# Minibinder mutations against a Pseudidiomarina DksA/TraR zinc finger protein

The target is a zinc finger DksA/TraR C4-type domain-containing protein from Pseudidiomarina. Its site is largely helical, with small and hydrophobic side chains set among charged ones.

Target sequence: MVIDQLQSSRGSSLSLPIKKKHKDASMSESLTAQQLLRIRGKLEAIVADQPGTKHADSATAALQRMRSGEYGYCIECGDEISAARLAARPDVALCVDCQALKDEEDEDA

Starting binder, 64 residues in three helices: SPEPDDLADLAGLNLTRRDLIEAIDFWQDYLDEAERNGGSMSPEMRRRIRRWIASYRRMLRRMS

This is the structural model for those sequences.
């Protein structure tokens, strides 16, 4: 099928010149469905094990992002968080750059 | 060595030293908080987390 459909490049979230095949990069550096299931299980265990703690609050927020389709995106700038960072720290909400800025703020406090 | 399923999350991922250090700190702090709060983490969960930490530490050593 050679439908060069005018995909509406407006009104959607992404409409940018693609220098790289983001889909290919996502396929090679993204979490598999099995990895996501295991990450979700870790987050659910944290919430069940230590309700009301900082770790449980952070895990709950990460689970909410999975349900809304926002898991894996920085909550400050919207950039993708690397799959490796998510696998190692499943509750992470910030990319490395935004985390560094937040760390500077906490040092000044 | 850790169980294959516990390491499946890492398959095909390019972890950096920073990723590993942050993960070790996170899971160790989680274990420490569970001990301080008197909460009973199940023995199975504690053992799994300790295995993850040990695996991350081995990966760090191989990076040097």
């Amino acid at each position: 099928m050679v439908i060069d459909q005018l995909q509406s490049s407006r009104g959607s979230s992404l409409s940018l010149p693609i220098k790289k095949k983001h889909k290919d990069a996502s396929m090679s550096e993204s979490l598999t469905a099995q990895q996501l299931l295991r990450i979700r299980g870790k987050l659910e265990a944290i919430v069940a094990d230590q309700p009301g703690t900082k770790h449980a609050d952070s895990a709950t927020a990460a689970l909410q992002r999975m349900r809304s389709g926002e898991y894996g995106y920085c909550i400050e700038c919207g950039d993708e968080i690397s799959a490796a960072r998510l696998a190692a720290r499943p509750d992470v909400a910030l990319c490395v750059d935004c985390q560094a800025l937040k760390d500077e703020e906490d040092e000044d406090a | 060595s850790p169980e294959p399923d516990d390491l499946a999350d890492l398959a095909g991922l390019n972890l950096t030293r920073r990723d590993l250090i942050e993960a070790i700190d996170f899971w160790q702090d989680y274990l420490d908080e569970a001990e301080r709060n008197g909460g009973s983490m199940s023995p199975e969960m504690r053992r799994r987390i300790r295995r993850w930490i040990a695996s991350y530490r081995r990966m760090l050593r191989r990076m040097s």

In the starting model, binder acids pair with target Arg38, Lys42 and Arg85, aromatic residues of the second helix gather around target Ile46, and two leucines lie against target Ala84. Target residues are always marked as such; all others belong to the binder.

The structures here are computed, and every outcome rests on a prediction for the interface rather than on a measured affinity. Each mutant is made from and compared with the current lead, initially the starting binder.

## Leu13Ile+Asn14Glu+Tyr30Ala

Leu13Ile+Asn14Glu+Tyr30Ala is predicted to bind far more weakly. In the current lead, Leu13 rests on target Ala83 and Ala84, Asn14 is peripheral, and Tyr30 covers target Ile46, Gln50 and His55 while hydrogen-bonding to target Asp49. The mutant cannot be placed reliably, so its contacts are unknown. Alanine may leave the tyrosine's patch underfilled, but the three effects cannot be separated.

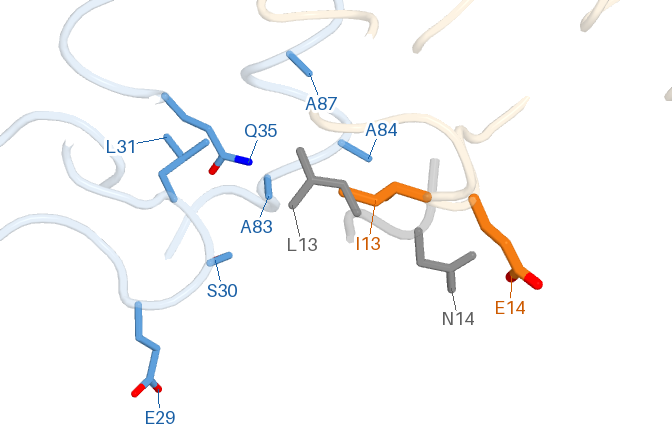
Leu13Ile+Asn14Glu near target Glu29, Ala83 and Ala84, with old side chains gray, new ones orange and target residues blue. These views use one predicted model apiece and draw its polar contacts as dashes; the description keeps to bonds found in a majority of the models.

## Leu13Val

Predicted affinity is lower with Leu13Val. Leucine, in the first helix, reaches target Ala83 and Ala84, whereas valine holds no stable contact, and a few gains elsewhere do not compensate. Alanines project very little, so the shorter side chain probably cannot span the gap.

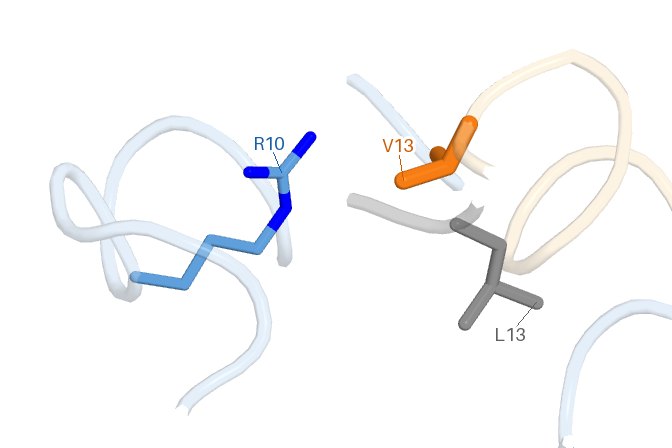
Leu13Val with target Arg10, the old binder superimposed on the new pose.

## Glu22Leu+Gly39Val+Ser40Phe

Glu22Leu+Gly39Val+Ser40Phe lowers predicted affinity, and its modelled position is too uncertain to assign contacts. Leucine cannot form the salt bridge that Glu22 makes with target Arg85, which is one plausible cost. Gly39 and Ser40 have little or no target contact, though bulkier replacements might strain their loop.

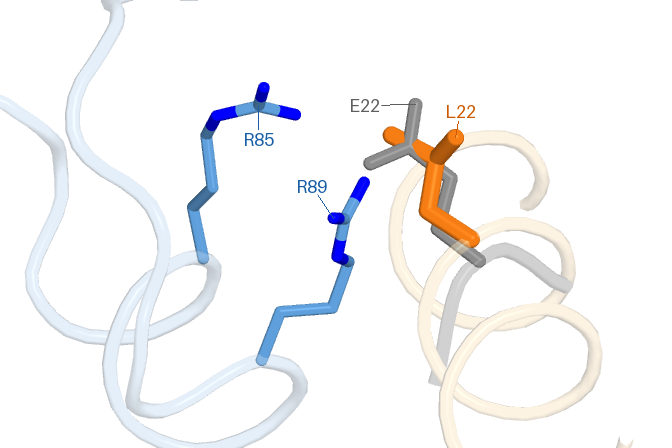
Glu22Leu beside target Arg85 and Arg89.

## Leu15Pro

Leu15Pro is predicted to bind more tightly and becomes the current lead. Both residues lie against target Ala84 from the loop joining the first two helices. Hydrogen bonds from Asp9 to target Gln35 and from Tyr30 to target Asp49 disappear, so the contacts do not explain the gain. Proline restricts the backbone and may hold the loop in a suitable shape.

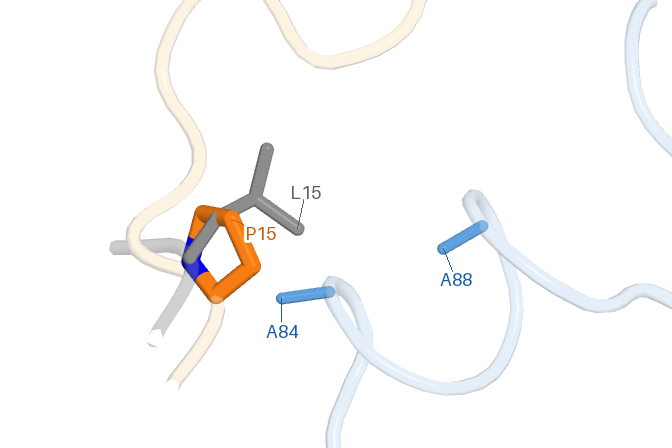
Leu15Pro next to target Ala84 and Ala88.

## Asp29Val+Tyr30Phe+Ala34Leu

With Asp29Val+Tyr30Phe+Ala34Leu, all in the second helix, predicted affinity falls. Val29 trades a salt bridge to target Lys54 and a hydrogen bond to target His55 for simple contact with that histidine. Phe30 keeps the ring's packing but loses a backbone hydrogen bond with target Gln50, against which Leu34 now settles. Nonpolar contact seems a poor substitute along this polar edge.

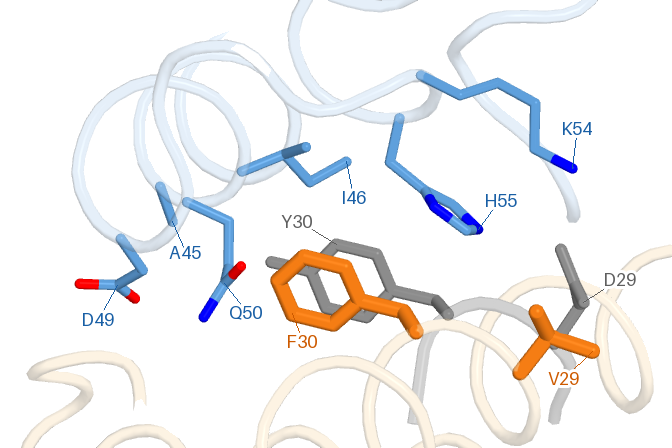
Asp29Val+Tyr30Phe among target Ile46, Gln50, Lys54 and His55.

## Ser42Ala

Ser42Ala leaves predicted affinity about the same and is not kept. This loop serine only grazes target Asp49, and alanine makes no lasting contact. The hydroxyl appears to contribute little in this background.

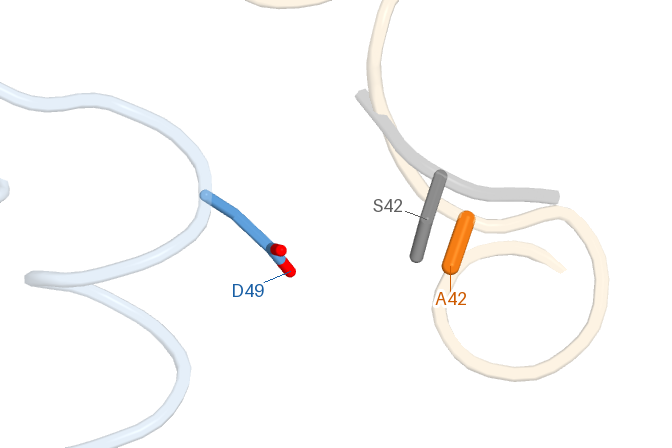
Ser42Ala near target Asp49.

## Asp6Tyr+Leu13Thr+Ser42Tyr

The Asp6Tyr+Leu13Thr+Ser42Tyr mutant is predicted to bind more weakly. Position 6 has no consistent partner before or after, and Tyr42 remains at the fringe of target Asp49. Thr13 still meets target Ala83 and Ala84, so no lost contact accounts for the result. A small polar residue may simply suit those methyl groups less well than leucine.

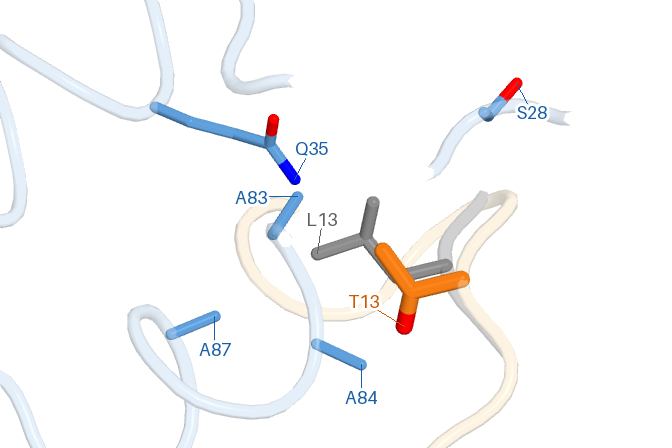
Leu13Thr with target Gln35, Ala83, Ala84 and Ala87.

## Asn14Pro+Pro15Leu+Tyr30Phe

Predicted affinity is far lower for Asn14Pro+Pro15Leu+Tyr30Phe. Pro14 makes fuller contact with target Glu29, and Leu15 stays on target Ala84. Phe30 again lacks the backbone hydrogen bond with target Gln50, and Met45 leaves target Asp49. Undoing the favorable Leu15Pro probably explains part of the drop, and a proline one position earlier may bend the loop differently.

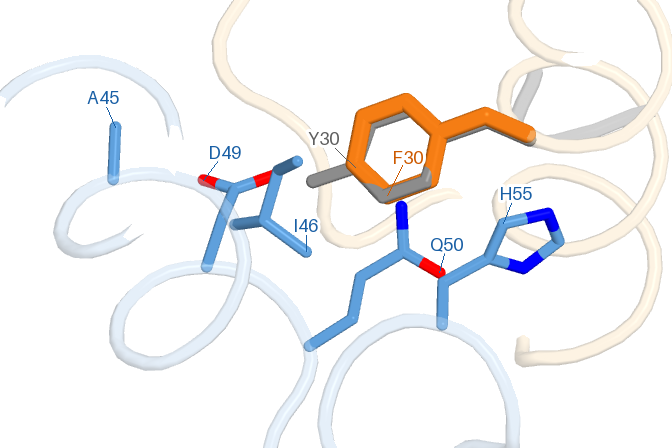
Tyr30Phe facing target Ile46, Asp49, Gln50 and His55.

## Asn14Ala+Ala23Gly+Tyr30Ile

Predicted affinity is higher with Asn14Ala+Ala23Gly+Tyr30Ile, and all three join Pro15 in the current lead. Ala14 remains peripheral, and Gly23 only brushes target Ala88, where alanine had packed. Ile30 gives up target Gln50 but retains target Ile46 and His55.

Elsewhere, Asp5 gains a salt bridge to target Arg38, while those from Asp9 to target Lys42 and from Asp19 to target Arg85 are lost. Smaller residues at 23 and 30 may let the binder seat differently, but no single mutation can be credited.

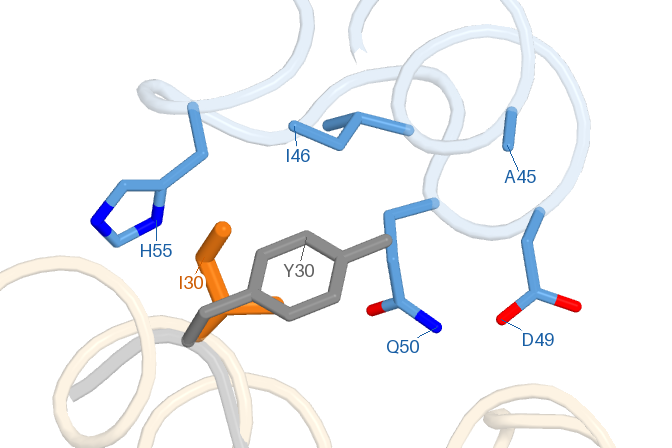
Tyr30Ile facing target Ile46, Gln50 and His55.

## Phe26Leu+Trp27Tyr+Arg48Asp

Phe26Leu+Trp27Tyr+Arg48Asp is predicted to bind about as tightly as the current lead, which stays. Leu26 keeps target His55, Arg89 and Asp91 but loses target Ile46 and Pro90. Tyr27 makes only glancing contacts where tryptophan had packed, and Asp48 drops a marginal one with target Ala45. New backbone hydrogen bonds from Ala8 and Asp9 to target Gln35 may offset the reduced packing.

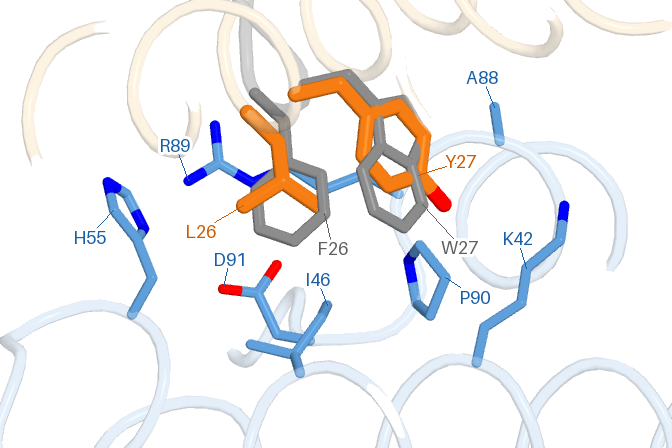
Phe26Leu+Trp27Tyr amid target Lys42, Ile46, His55, Arg89 and Pro90.

## Asp5Ala

Asp5Ala is predicted to bind more weakly. The aspartate, in the first helix, lies along target Arg38 and forms a salt bridge with it; alanine hardly reaches it. Asp9 also switches its salt bridge from target Arg38 to target Lys42. The arginine thus loses two acidic partners, a likely reason for the decline.

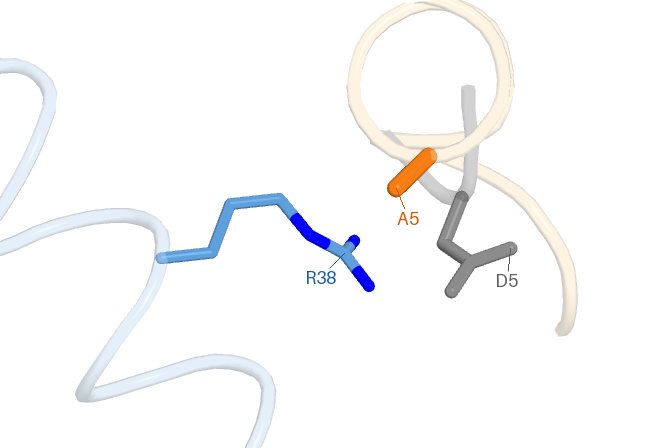
Asp5Ala opposite target Arg38.

## Asp5Ala+Phe26Leu+Ser64Gln

Asp5Ala+Phe26Leu+Ser64Gln has lower predicted affinity. Ala5 again gives up target Arg38, Leu26 loses target Ile46 while keeping the ring's other neighbors, and terminal position 64 stays out of contact. Glu33 also loses hydrogen bonds to target Lys54 and His55. Since Asp5Ala is unfavorable alone, it could account for the result.

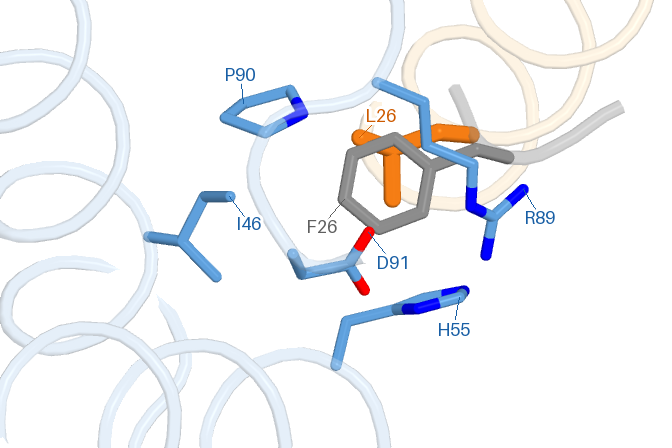
Phe26Leu with target Ile46, His55, Arg89, Pro90 and Asp91.

## Glu3Asp+Arg18Gln+Asp29Glu

Weaker binding is predicted for Glu3Asp+Arg18Gln+Asp29Glu. Gln18 removes a positive charge close to target Arg85, but also the contact with target Val96. Glu29 leans more fully on target His55, and position 3 remains uninvolved. Any relief from repulsion seems outweighed, perhaps by the lost packing or by the accompanying loss of the Asp5 salt bridge to target Arg38.

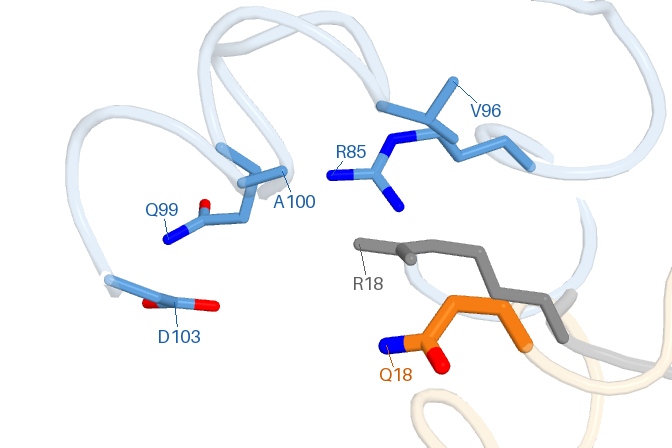
Arg18Gln near target Arg85, Val96 and Asp103.

## Trp27Tyr

Predicted affinity is essentially unchanged by Trp27Tyr, so tryptophan stays. Its large ring extends from the second helix onto target Lys42, Ile46 and Pro90, whereas tyrosine only skims target Lys42, Ala88 and Pro90. The extra packing may be worth little, or its loss may be balanced by Arg18 no longer sitting close to target Arg85.

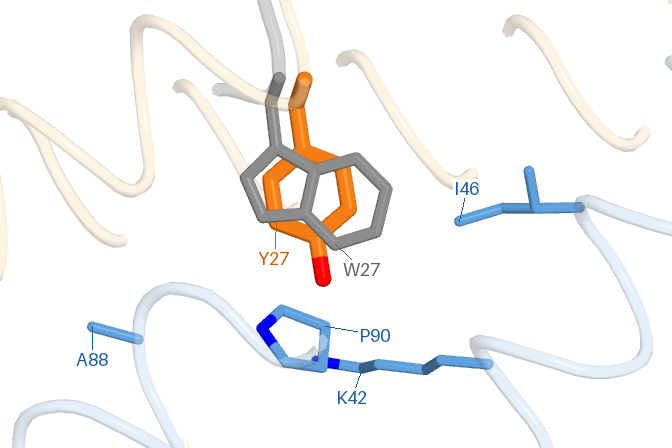
Trp27Tyr beside target Lys42, Ile46, Ala88 and Pro90.

## Leu13Trp+Asp29Asn+Arg48Ile

Leu13Trp+Asp29Asn+Arg48Ile sharply lowers predicted affinity. Trp13 keeps target Ala83 and Ala84 and adds target Gln35, Ile39 and Ala87, while positions 29 and 48 have little contact either way. However, packing is lost between Asp5 and target Arg38, Asp9 and target Gln35, and Phe26 and target His55. The bulky ring may gain its contacts by displacing others, although its effect is not isolated.

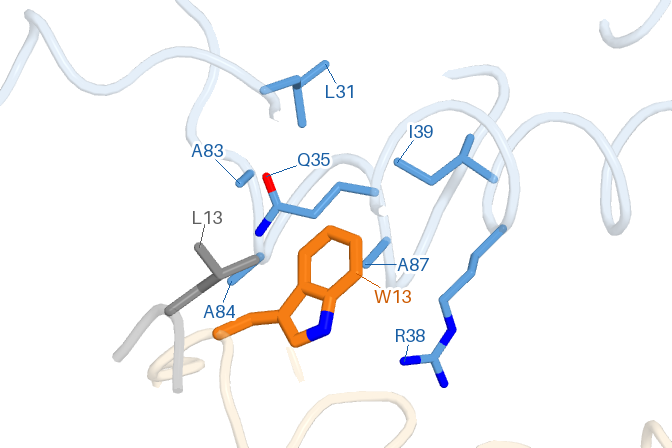
Leu13Trp among target Gln35, Ile39, Ala83, Ala84 and Ala87.

## Asp19His

Asp19His is predicted to bind much more weakly. Both side chains sit against target Ala84 and Arg85, so the local contacts do not explain so large a drop. A small acid probably complements the arginine, even without a salt bridge, better than a larger, mostly neutral ring. Farther away, Asp5 loses its packing against target Arg38, and Glu33 its hydrogen bond to the backbone of target Lys54.

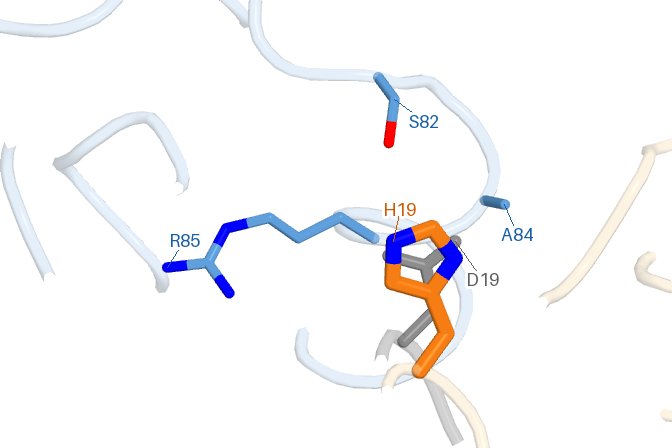
Asp19His next to target Ser82, Ala84 and Arg85.

## Glu22Gln

With Glu22Gln, predicted affinity is lower. The salt bridge from the second helix to target Arg85 becomes a hydrogen bond, and Glu33, Ser42 and Met45 each lose a contact. Glutamine is nearly the same size as glutamate, which suggests that the negative charge itself matters here.

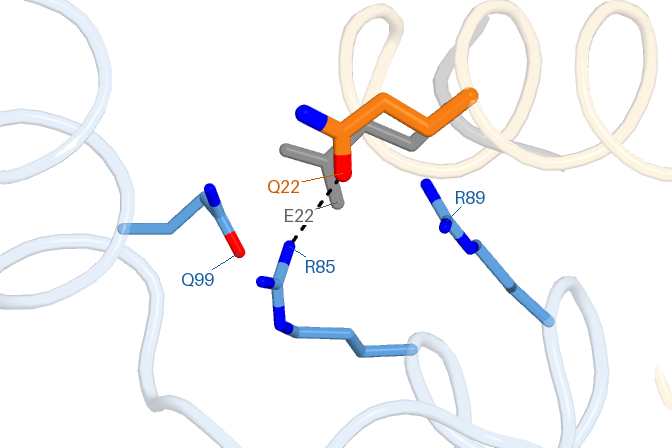
Glu22Gln with target Arg85, Arg89 and Gln99.

## Asp5Pro+Ser42Asp+Tyr56Phe

The prediction for Asp5Pro+Ser42Asp+Tyr56Phe is weaker binding. Pro5 abandons target Arg38. Ser42 hydrogen-bonds to target Asp49 in the current lead, whereas the like-charged Asp42 scarcely meets it. In the third helix, Phe56 still rests on target Ala88 but has no hydroxyl to bond to its backbone. Each mutation removes a polar interaction, and any could contribute.

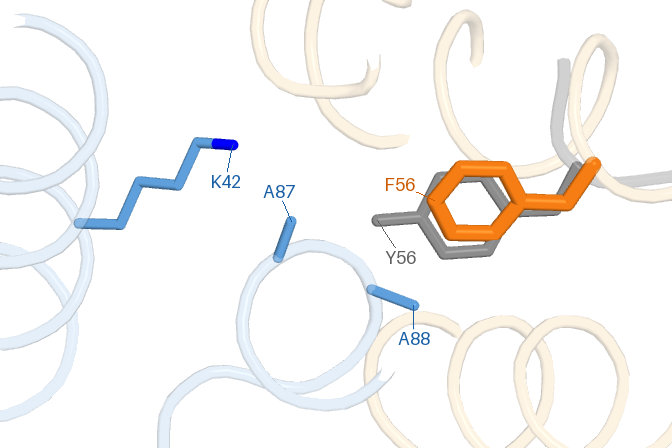
Tyr56Phe near target Lys42, Ala87 and Ala88.

## Ile30Val

Ile30Val reduces predicted affinity. Valine, one carbon smaller, keeps target His55 and gains a backbone hydrogen bond with target Gln50, but no longer reaches target Ile46. That hydrophobic contact is probably valuable, although the Asp5 salt bridge to target Arg38 also disappears.

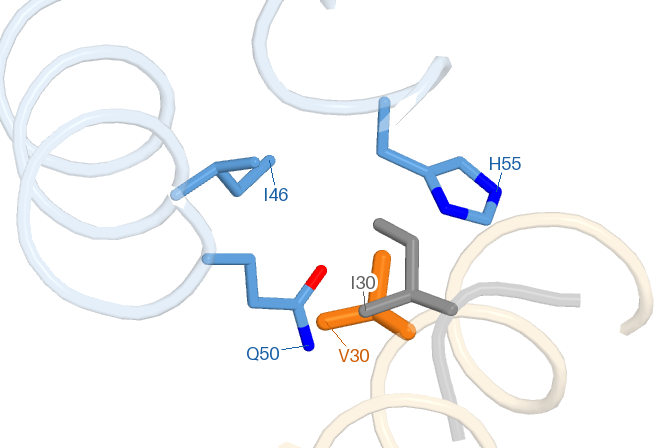
Ile30Val facing target Ile46, Gln50 and His55.

## Asn14Ala+Leu15Pro+Ala23Gly+Tyr30Ile

The best design overall carries Asn14Ala+Leu15Pro+Ala23Gly+Tyr30Ile. It is predicted to bind far more tightly than the starting binder, and its interface is modelled with confidence.

Final sequence: SPEPDDLADLAGLAPTRRDLIEGIDFWQDILDEAERNGGSMSPEMRRRIRRWIASYRRMLRRMS

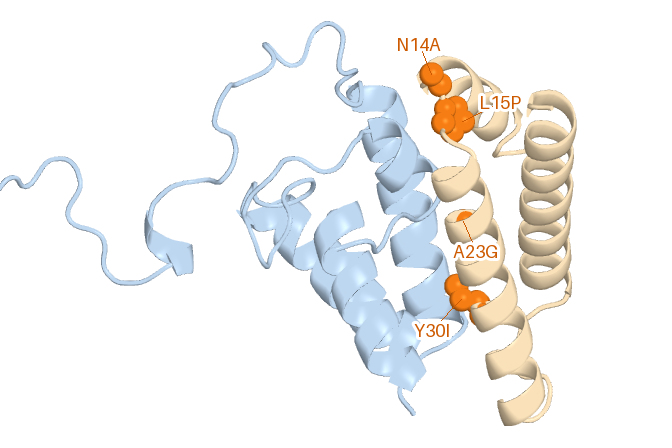
The whole final complex, with the target pale blue, the binder pale orange and side chains that differ from the start as orange spheres.

## What this target wants from a binder

The predictions favor acids facing the target's arginines: Asp5, alongside Asp9, at target Arg38, and Asp19 and Glu22 at target Arg85. Single mutations removing the acid at 5, 19 or 22 all lower predicted affinity, most severely Asp19His.

They also favor hydrophobic side chains of matched size: leucine at 13 against target Ala83 and Ala84, and isoleucine at 30 against target Ile46 and His55. Proline is preferred to leucine at loop position 15, while Ala14 and Gly23 are supported only in combination with Ile30.

Phe26 and Trp27 cover the patch around target Ile46 and Pro90 with some latitude, since tyrosine at 27 is tolerated alone or with Phe26Leu+Arg48Asp. Glu33 and Tyr56 add modelled hydrogen bonds, though neither is tested separately.

The predictions argue against neutralizing the arginine-facing acids or shortening 13 or 30 to valine. Less directly, they disfavor bulky or polar residues at 13 and moving the loop proline to 14. Additional contacts at one position do not by themselves mean higher predicted affinity.